The target is a co-chaperone protein HscB homolog from Vibrio atlanticus: MNHFELFGLPLQFQLDGSLLSSQFRDLQRQFHPDKFAIASERDRLLAVQKAAQINDAYQVLKNPISRAEYLLVQHGEDIRGEQQTMQDPMFLMEQMELREELEDIADSSDPEDALFAFEGKVSKMYKQQLSAIQQELESEAWLEAADRVRKLKFIAKLKNEIELVEDRLIG

The starting binder is a nanobody (VHH): EVQLVESGGGLVQAGGSLRLFCAASGFTFSIRKMSWLRQAPGKRREWVALITNDGTTKYADSVKDRFTISRDNAKNTVSLQMNSLKPEDTAIYFCARIRLSGDGRSEEDVAYWGQGTQVTVSS

Co-folded model of the target and the binder:
């Protein structure tokens, strides 16, 4: 039983986030260990195992990156746990330039407004890559989707770096 | 310095109404997403409502149709109108400034917490 089947969802990248959350809550209620307090020890252990399975599957499917990685594994492209495999020098150069721009924001004349504009730019890039991943997965372009997930991971990392700069500006 | 100061909490009977206010200072309020979260005794903090910088609102299922979040960018305030209050709404309510990249619907997305204001709903 794959993670999508656990939640009664089709095996595809596009999913209904509200339905996923609803199914997760229903399964959590059904298999919560406290509801098995008077059950046999065997049934309590099975409930604990099922609850863990539900939580792990939910974490994988709710995040677009891990969802895409999971789908790629189902089709023979396991990129989970890879160390640096990016083979696009133009993309890497663009990422370096963006990080340099971010580094300069703290010393700019209006750092908070500059950071807001920068975050908006990076979020647009993130959404564009995500849309491309969806199209590539739907067209069964597994190698192209794998490469794009690698790029999406770089952009996700940049979004985290924006949060660190935000924290420094707060003081 | 960033400050979020909640007010308007108190004791109210079930079925009653209460309006919470959050006064914000020390940052560019108009570009920030703001949320209300709450913590009932012995429970984890849970998200209640979100208002984006452009005025779009979202609500937790447990409070939708009863609570209304609003903002006034001229006064740097966020409000939470709470109608048809239930005993299970009893909690400390926190005003929260949300990270720029955060969704704003969980405590992980909070950049800065207010001190909280107590709301107690008697049955």
């Amino acid at each position: 039983m794959n993670h999508f089947e656990l939640f009664g969802l089709p095996l595809q990248f596009q999913l209904d986030g509200s339905l996923l959350s609803s199914q997760f809550r229903d399964l959590q209620r059904q298999f919560h260990p406290d509801k098995f307090a008077i059950a046999s020890e065997r049934d309590r252990l099975l409930a604990v195992q099922k609850a863990a399975q539900i939580n792990d599957a939910y974490q994988v499917l709710k995040n677009p990156i891990s969802r895409a990685e999971y789908l790629l594994v189902q089709h023979g492209e396991d990129i989970r746990g890879e160390q640096q495999t990016m083979q696009d020098p133009m993309f890497l150069m663009e990422q370096m330039e963006l990080r340099e721009e971010l580094e300069d924001i703290a010393d700019s004349s209006d750092p908070e407004d500059a950071l807001f504009a920068f975050e908006g730019k990076v979020s647009k890039m993130y959404k564009q890559q995500l849309s491309a991943i969806q199209q590539e997965l739907e067209s069964e372009a597994w190698l192209e989707a794998a490469d794009r997930v690698r790029k999406l991971k770089f952009i996700a990392k940049l979004k985290n770096e924006i949060e660190l700069v935000e924290d420094r500006l707060i003081g | 310095e960033v400050q979020l100061v909640e007010s308007g909490g108190g004791l109210v009977q079930a079925g009653g109404s209460l309006r919470l206010f959050c006064a914000a200072s020390g940052f560019t309020f108009s570009i920030r997403k703001m949320s209300w979260l709450r913590q009932a005794p012995g429970k984890r903090r849970e998200w209640v409502a979100l208002i984006t910088n452009d005025g779009t609102t979202k609500y937790a299922d447990s409070v939708k149709d009863r609570f209304t979040i609003s903002r006034d960018n001229a006064k740097n305030t966020v409000s939470l109108q709470m109608n048809s209050l239930k005993p299970e709404d009893t909690a400390i309510y926190f005003c929260a400034r949300i990270r720029l990249s955060g969704d704003g619907r969980s405590e992980e997305d909070v950049a800065y917490w207010g001190q909280g204001t107590q709301v107690t709903v008697s049955s």

Residues are numbered sequentially along each chain, not by an antibody scheme. The site is helical and acidic: target Glu112, Asp113, Glu119, Glu163, Glu166 and Asp167 lie alongside Lys159 and the hydrophobic Leu115, Phe116 and Ile170.

In the nanobody's CDR1 loop, Ile31 rests against target Glu112 and Phe116, and Arg32 pairs with Glu166. In CDR3, Arg97 and Arg99 form salt bridges to target Glu166 and Asp167, Leu100 covers Leu115 and Phe116, and Ser101 hydrogen-bonds to Glu163. All mutations are in the binder. Every structure and binding effect here is computed rather than measured.

What happens with Thr28His in CDR1 and Arg99Lys in CDR3?

Prediction: The design is probably inferior to the start by the score. Thr28 only grazes target Glu112 and Asp113, whereas Arg99 lies against Glu163 and pairs with Asp167. Lysine keeps the charge but may not replace arginine's broad hydrogen-bonding group. Neither new residue can be placed reliably.

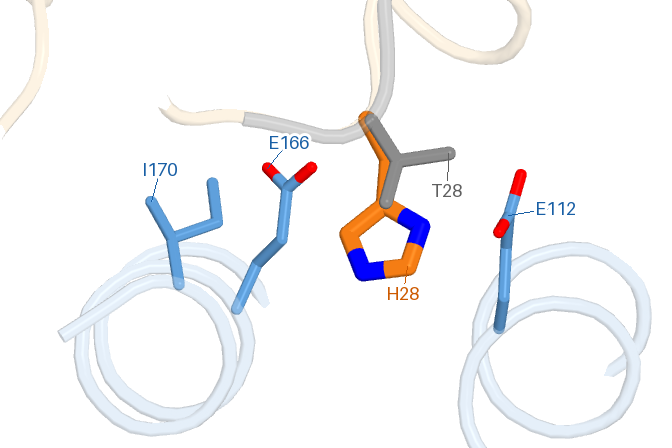
Thr28His near target Glu112, Glu166 and Ile170, with the old binder overlaid on the new pose (old side chain gray, new orange, target blue). Each close-up shows one of several predicted models, with close polar atoms joined by dashes; the description keeps to bonds found in a majority of the models.

How does the start respond to Phe27Lys, Thr28Ala, Leu100Met and Tyr112Phe?

Prediction: The combination is computed to be unfavorable. Of the residues replaced, only Leu100 is deeply engaged, touching target Leu115, Phe116, Glu119 and Glu166. The others skim the site. Without a dependable new pose, no single mutation can be blamed.

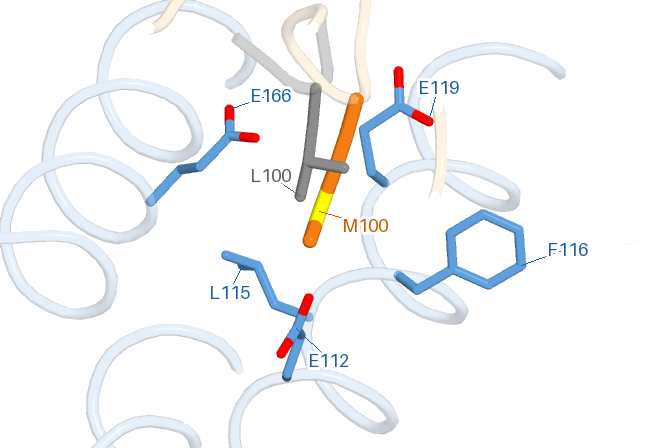
Leu100Met with target Glu112, Leu115, Phe116, Glu119 and Glu166.

What about Phe27Arg alone?

Prediction: By the score, it is inferior to the start. Phe27 hardly reaches target Glu112, and the arginine's placement is uncertain, so contacts explain little. The aromatic ring may support the shape of CDR1, which would also fit the loss in the design containing Lys27.

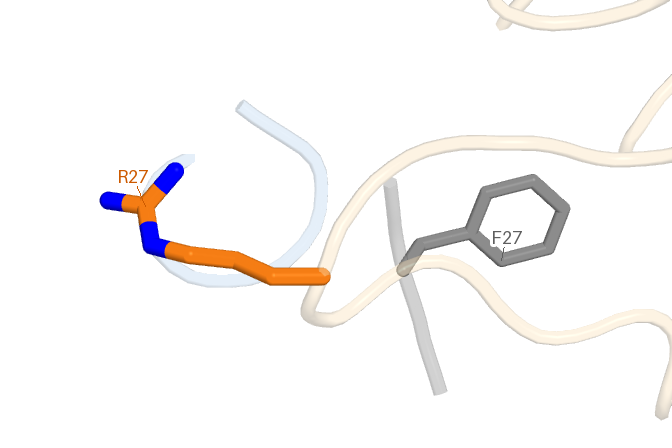
Phe27Arg, with the old binder overlaid on the new pose and no target residue close enough to draw.

Suppose we combine Lys33Phe in CDR1 with Ser101Val in CDR3?

Prediction: Relative to the start, this pair is computed to be unfavorable. Lys33 has no steady partner, but Ser101 touches target Glu119 and hydrogen-bonds to Glu163. Valine lacks the hydroxyl for that bond, a plausible cost, although the new geometry is unresolved.

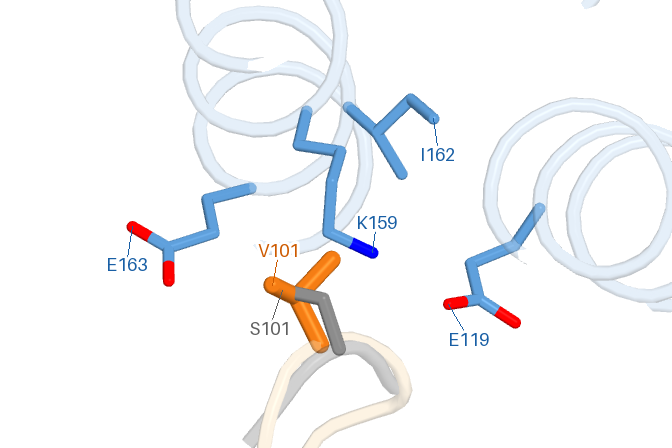
Ser101Val with target Glu119, Lys159, Ile162 and Glu163.

What follows from Arg32Tyr, Thr52Ser, Asp103Ser and Val110Ala?

Prediction: The design is about level with the start by the score, and is not kept. Binder position 32 trades its salt bridge with target Glu166 for a hydrogen bond to Glu112, while binder Arg97 loses contact with target Ile170. The other mutated positions make no steady contact before or after.

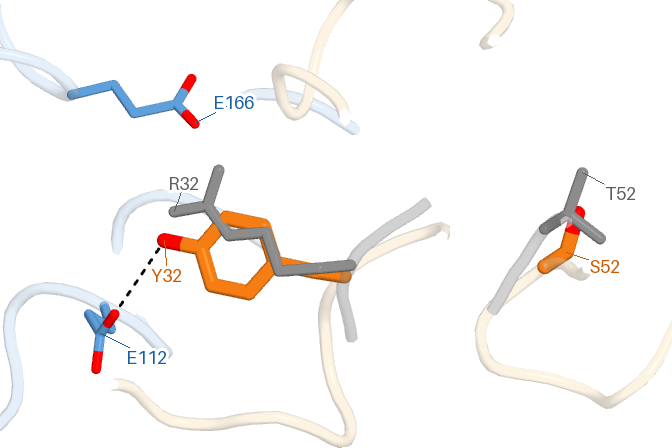
Arg32Tyr and Thr52Ser with target Glu112 and Glu166.

And if Arg32Tyr is paired with Val110Ile?

Prediction: This design is superior to the start by the score and becomes the best design so far. Tyr32 again hydrogen-bonds to target Glu112 in place of the bridge to Glu166, its hydroxyl being a suitable donor for a carboxylate. Position 110 in CDR3 still has no steady target contact. Since the same exchange brings no gain in the previous design, the accompanying mutations appear to matter. Both mutations carry forward.

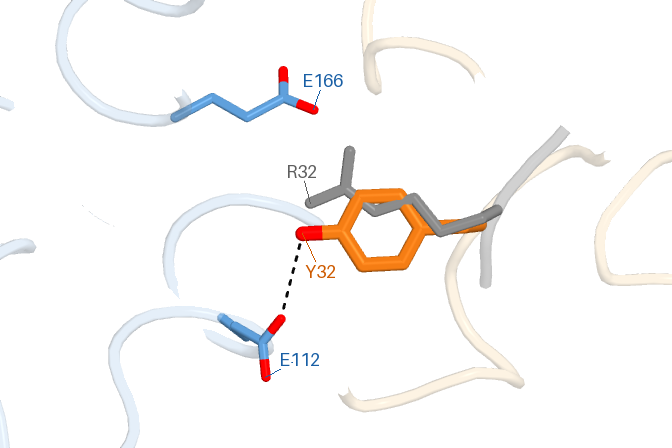
Arg32Tyr with target Glu112 and Glu166.

What do Ile31Met in CDR1 and Thr52Asp in CDR2 do on this new background?

Prediction: Together they are computed to be unfavorable. Met31 keeps target Glu112 and Phe116 and adds Asp113, while position 52 remains without a steady partner. Despite some gains elsewhere, binder Thr28 loses its backbone hydrogen bond to target Glu112, and binder Asp109 approaches target Glu163. Repulsion between acidic groups may contribute.

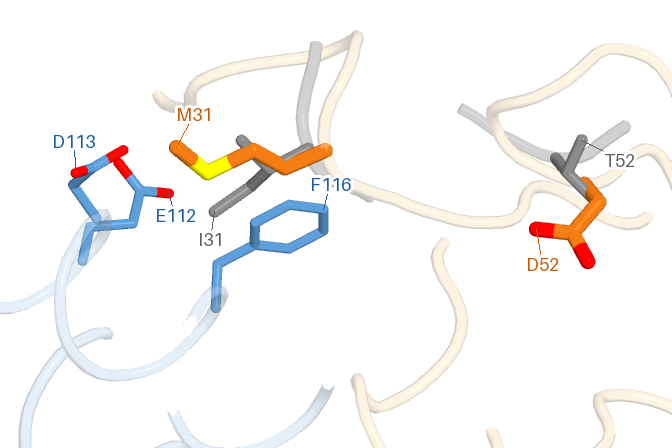
Ile31Met and Thr52Asp with target Glu112, Asp113 and Phe116.

How do Arg99Tyr and Ser101Asn fare in CDR3?

Prediction: The score makes this design far inferior to the best design so far. Tyrosine cannot reproduce Arg99's salt bridge to target Asp167, and asparagine adds bulk where Ser101 meets target Glu119. The missing charge is a reasonable suspect, but no trustworthy pose emerges.

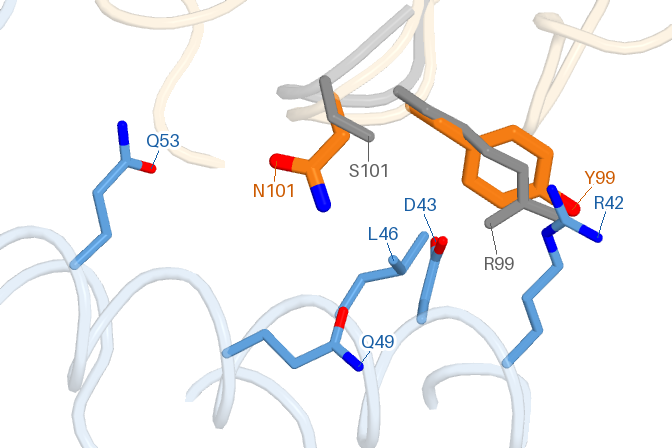
Arg99Tyr and Ser101Asn, with the old binder overlaid on the new pose, near target Arg42, Asp43, Leu46, Gln49 and Gln53.

What should we expect from Lys33Met in CDR1 and Lys58Asn in CDR2?

Prediction: The change is computed to be unfavorable against the best design so far. Neither lysine steadily touches the target, and the new pose is uncertain, so contacts offer no explanation. Removing positive charges might weaken long-range attraction to the acidic site.

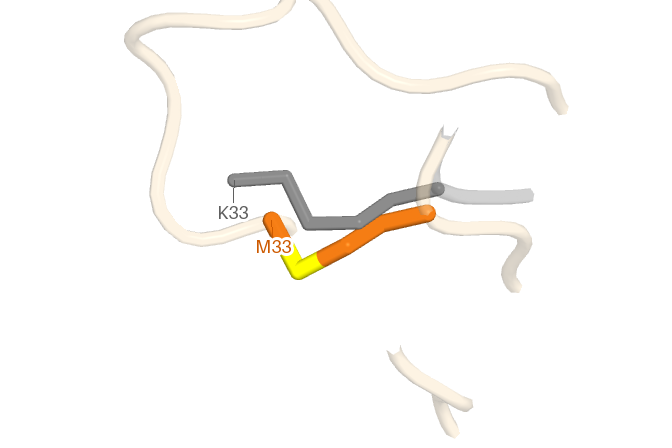
Lys33Met, with no target residue close enough to draw.

What does a larger side chain do in Ala111Ile?

Prediction: Its effect is computed to be roughly neutral, and the best design so far stands. In CDR3, Ile111 rests on target Ile170, which alanine only brushes. Binder Tyr112, however, loses its own contact with Ile170. New salt bridges also come with a lost hydrogen bond and a close pair of like charges, so the changes may cancel.

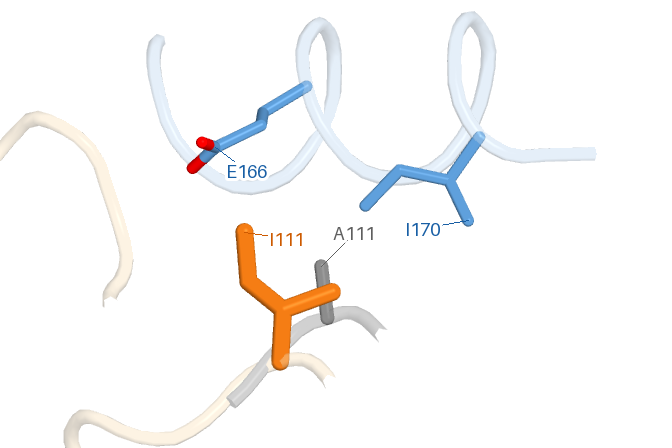
Ala111Ile with target Glu166 and Ile170.

Where do Asn53Arg in CDR2 and Ser101Asn lead?

Prediction: The result is inferior by the score to the best design so far. Arg53 retains contact with target Phe116. Asn101 keeps target Glu119 and adds hydrogen bonds to Glu163 and the backbone of Lys159. Yet binder Ile31 leaves target Phe116, and binder Tyr112 leaves Ile170. The lost hydrophobic contact may outweigh the added polar bonds.

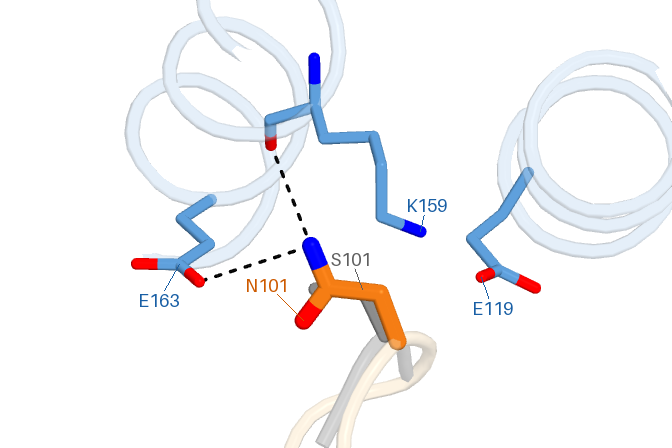
Ser101Asn with target Glu119, Lys159 and Glu163.

What if Ile31Leu, Asn53Gly, Gly102Ser and Gly104Pro arrive together?

Prediction: This set is computed to be unfavorable compared with the best design so far. Ile31 and Asn53 both touch target Phe116; leucine changes the branching of one, and glycine removes the side chain of the other. The two CDR3 glycines lack steady contacts, though proline could constrain their loop. The new pose is too uncertain to separate these possibilities.

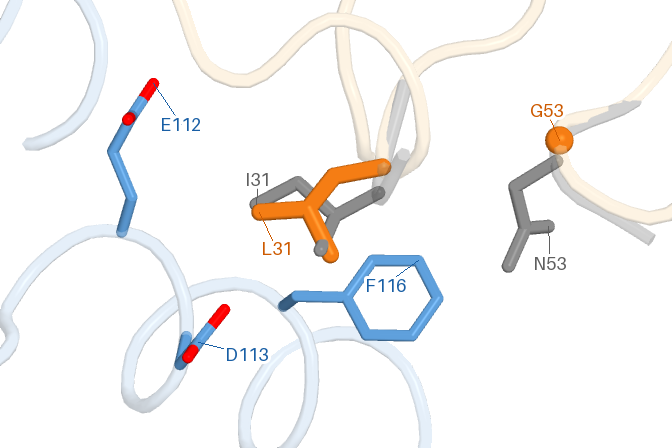
Ile31Leu and Asn53Gly with target Glu112, Asp113 and Phe116.

How about Asn53Tyr with Ser101Lys?

Prediction: Against the best design so far, the pair is computed to be strongly unfavorable. Compact residues touching target Phe116 and Glu119 give way to much larger ones. Lysine's charge would seem to suit the site, but crowding may override it. Neither replacement has a reliable position.

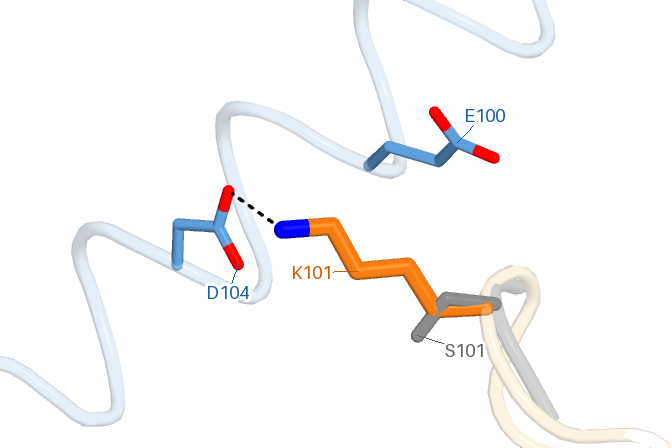
Ser101Lys, with the old binder overlaid on the new pose, near target Glu100 and Asp104.

What does Leu100Met do by itself?

Prediction: By the score it roughly ties the best design so far, so leucine stays. Methionine preserves the contacts with target Leu115, Phe116 and Glu166, including the backbone hydrogen bond to Glu166, but gives up Glu119. This patch apparently accepts either hydrophobic side chain.

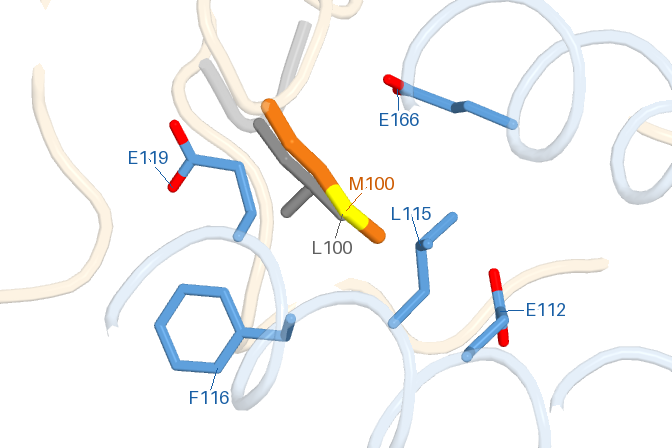
Leu100Met with target Glu112, Leu115, Phe116, Glu119 and Glu166.

And Ile31Met by itself?

Prediction: The mutation is computed to be favorable and joins the best design so far. The longer, flexible methionine reaches target Asp113 while retaining Glu112 and Phe116, and binder Tyr32 now also lies against Glu112. This closer CDR1 fit seems to outweigh contacts lost by binder Asn53, Ser101 and Tyr112. The earlier Met31 design differs only by Thr52Asp, which points to that aspartate as its liability.

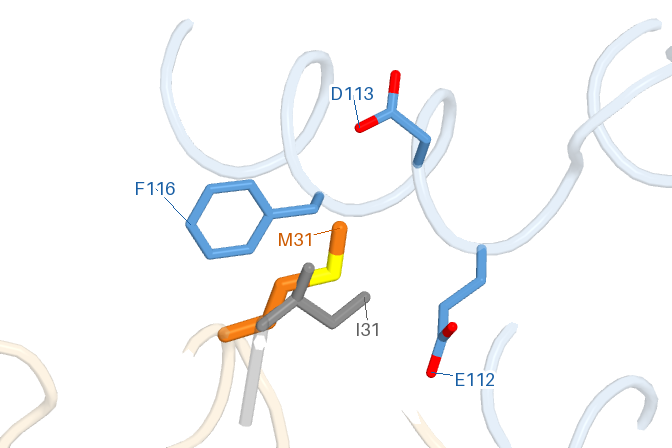
Ile31Met with target Glu112, Asp113 and Phe116.

What comes of Gly102Ser, Asp103Thr, Ser106Gly and Asp109Ser, all in CDR3?

Prediction: Superior by the score, this becomes the best design so far, with all four mutations kept. None of these positions steadily touches the target before or after, but binder Ser101 regains its contact with target Glu119 and its hydrogen bond to Glu163. Removing two aspartates may ease repulsion, or the loop may settle differently. No one mutation can take the credit.

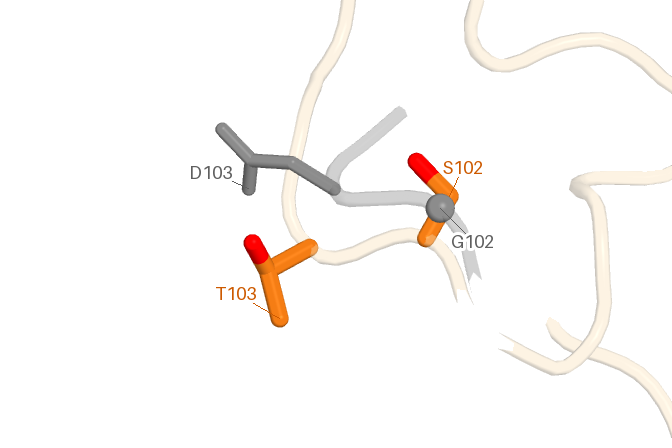
Gly102Ser and Asp103Thr, with no target residue close enough to draw.

What is the effect of Met31Ile, Asn53Asp, Arg105Gly and Ile110Val?

Prediction: The score is essentially unchanged, and the best design so far is retained. Position 31 loses target Asp113, while Asp53 settles against target Phe116, which Asn53 only grazes. Positions 105 and 110 still lack steady contacts, and binder Leu100 and Ser101 both leave target Glu119. The contacts do not readily explain the tie, and the added negative charge shows that net charge alone is not decisive.

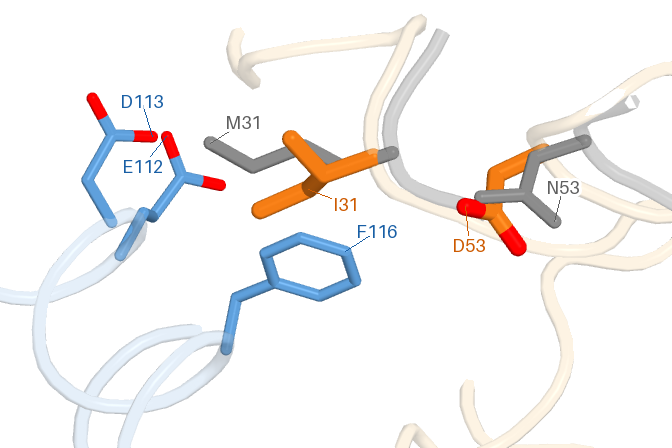
Met31Ile and Asn53Asp with target Glu112, Asp113 and Phe116.

The best design overall carries Ile31Met, Arg32Tyr, Gly102Ser, Asp103Thr, Ser106Gly, Asp109Ser and Val110Ile: EVQLVESGGGLVQAGGSLRLFCAASGFTFSMYKMSWLRQAPGKRREWVALITNDGTTKYADSVKDRFTISRDNAKNTVSLQMNSLKPEDTAIYFCARIRLSSTGRGEESIAYWGQGTQVTVSS

It is far superior to the start by the score, and its interface is predicted with moderate confidence.

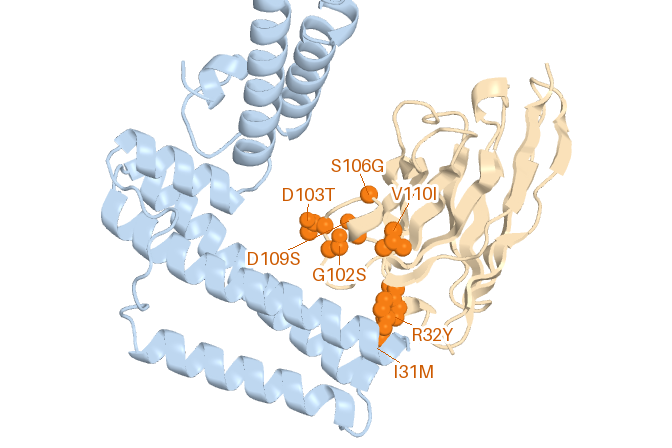
The whole final complex, with the target pale blue, the binder pale orange and side chains that differ from the start as orange spheres.

What, then, does this target want from a binder? In CDR1, the predictions favor a flexible hydrophobic Met31 across target Glu112, Asp113 and Phe116, with Thr28 and Tyr32 donating hydrogen bonds to Glu112. In CDR3, they favor leucine or methionine at position 100 over target Leu115 and Phe116, and a small polar Ser101 beside Glu119 and Glu163. Positively charged Arg97 and Arg99 pair with target Glu166 and Asp167, while Arg97 and framework Val2 cover target Ile170.

The predictions argue against arginine at binder position 27 and aspartate at 52. More tentatively, because these mutations come only in combinations, they discourage replacing Arg99, enlarging Ser101, or removing Lys33 and Lys58. They favor a CDR3 with fewer acidic residues around its contact positions, and they do not reward extra hydrogen bonds that come at the cost of hydrophobic contact with target Phe116 and Ile170.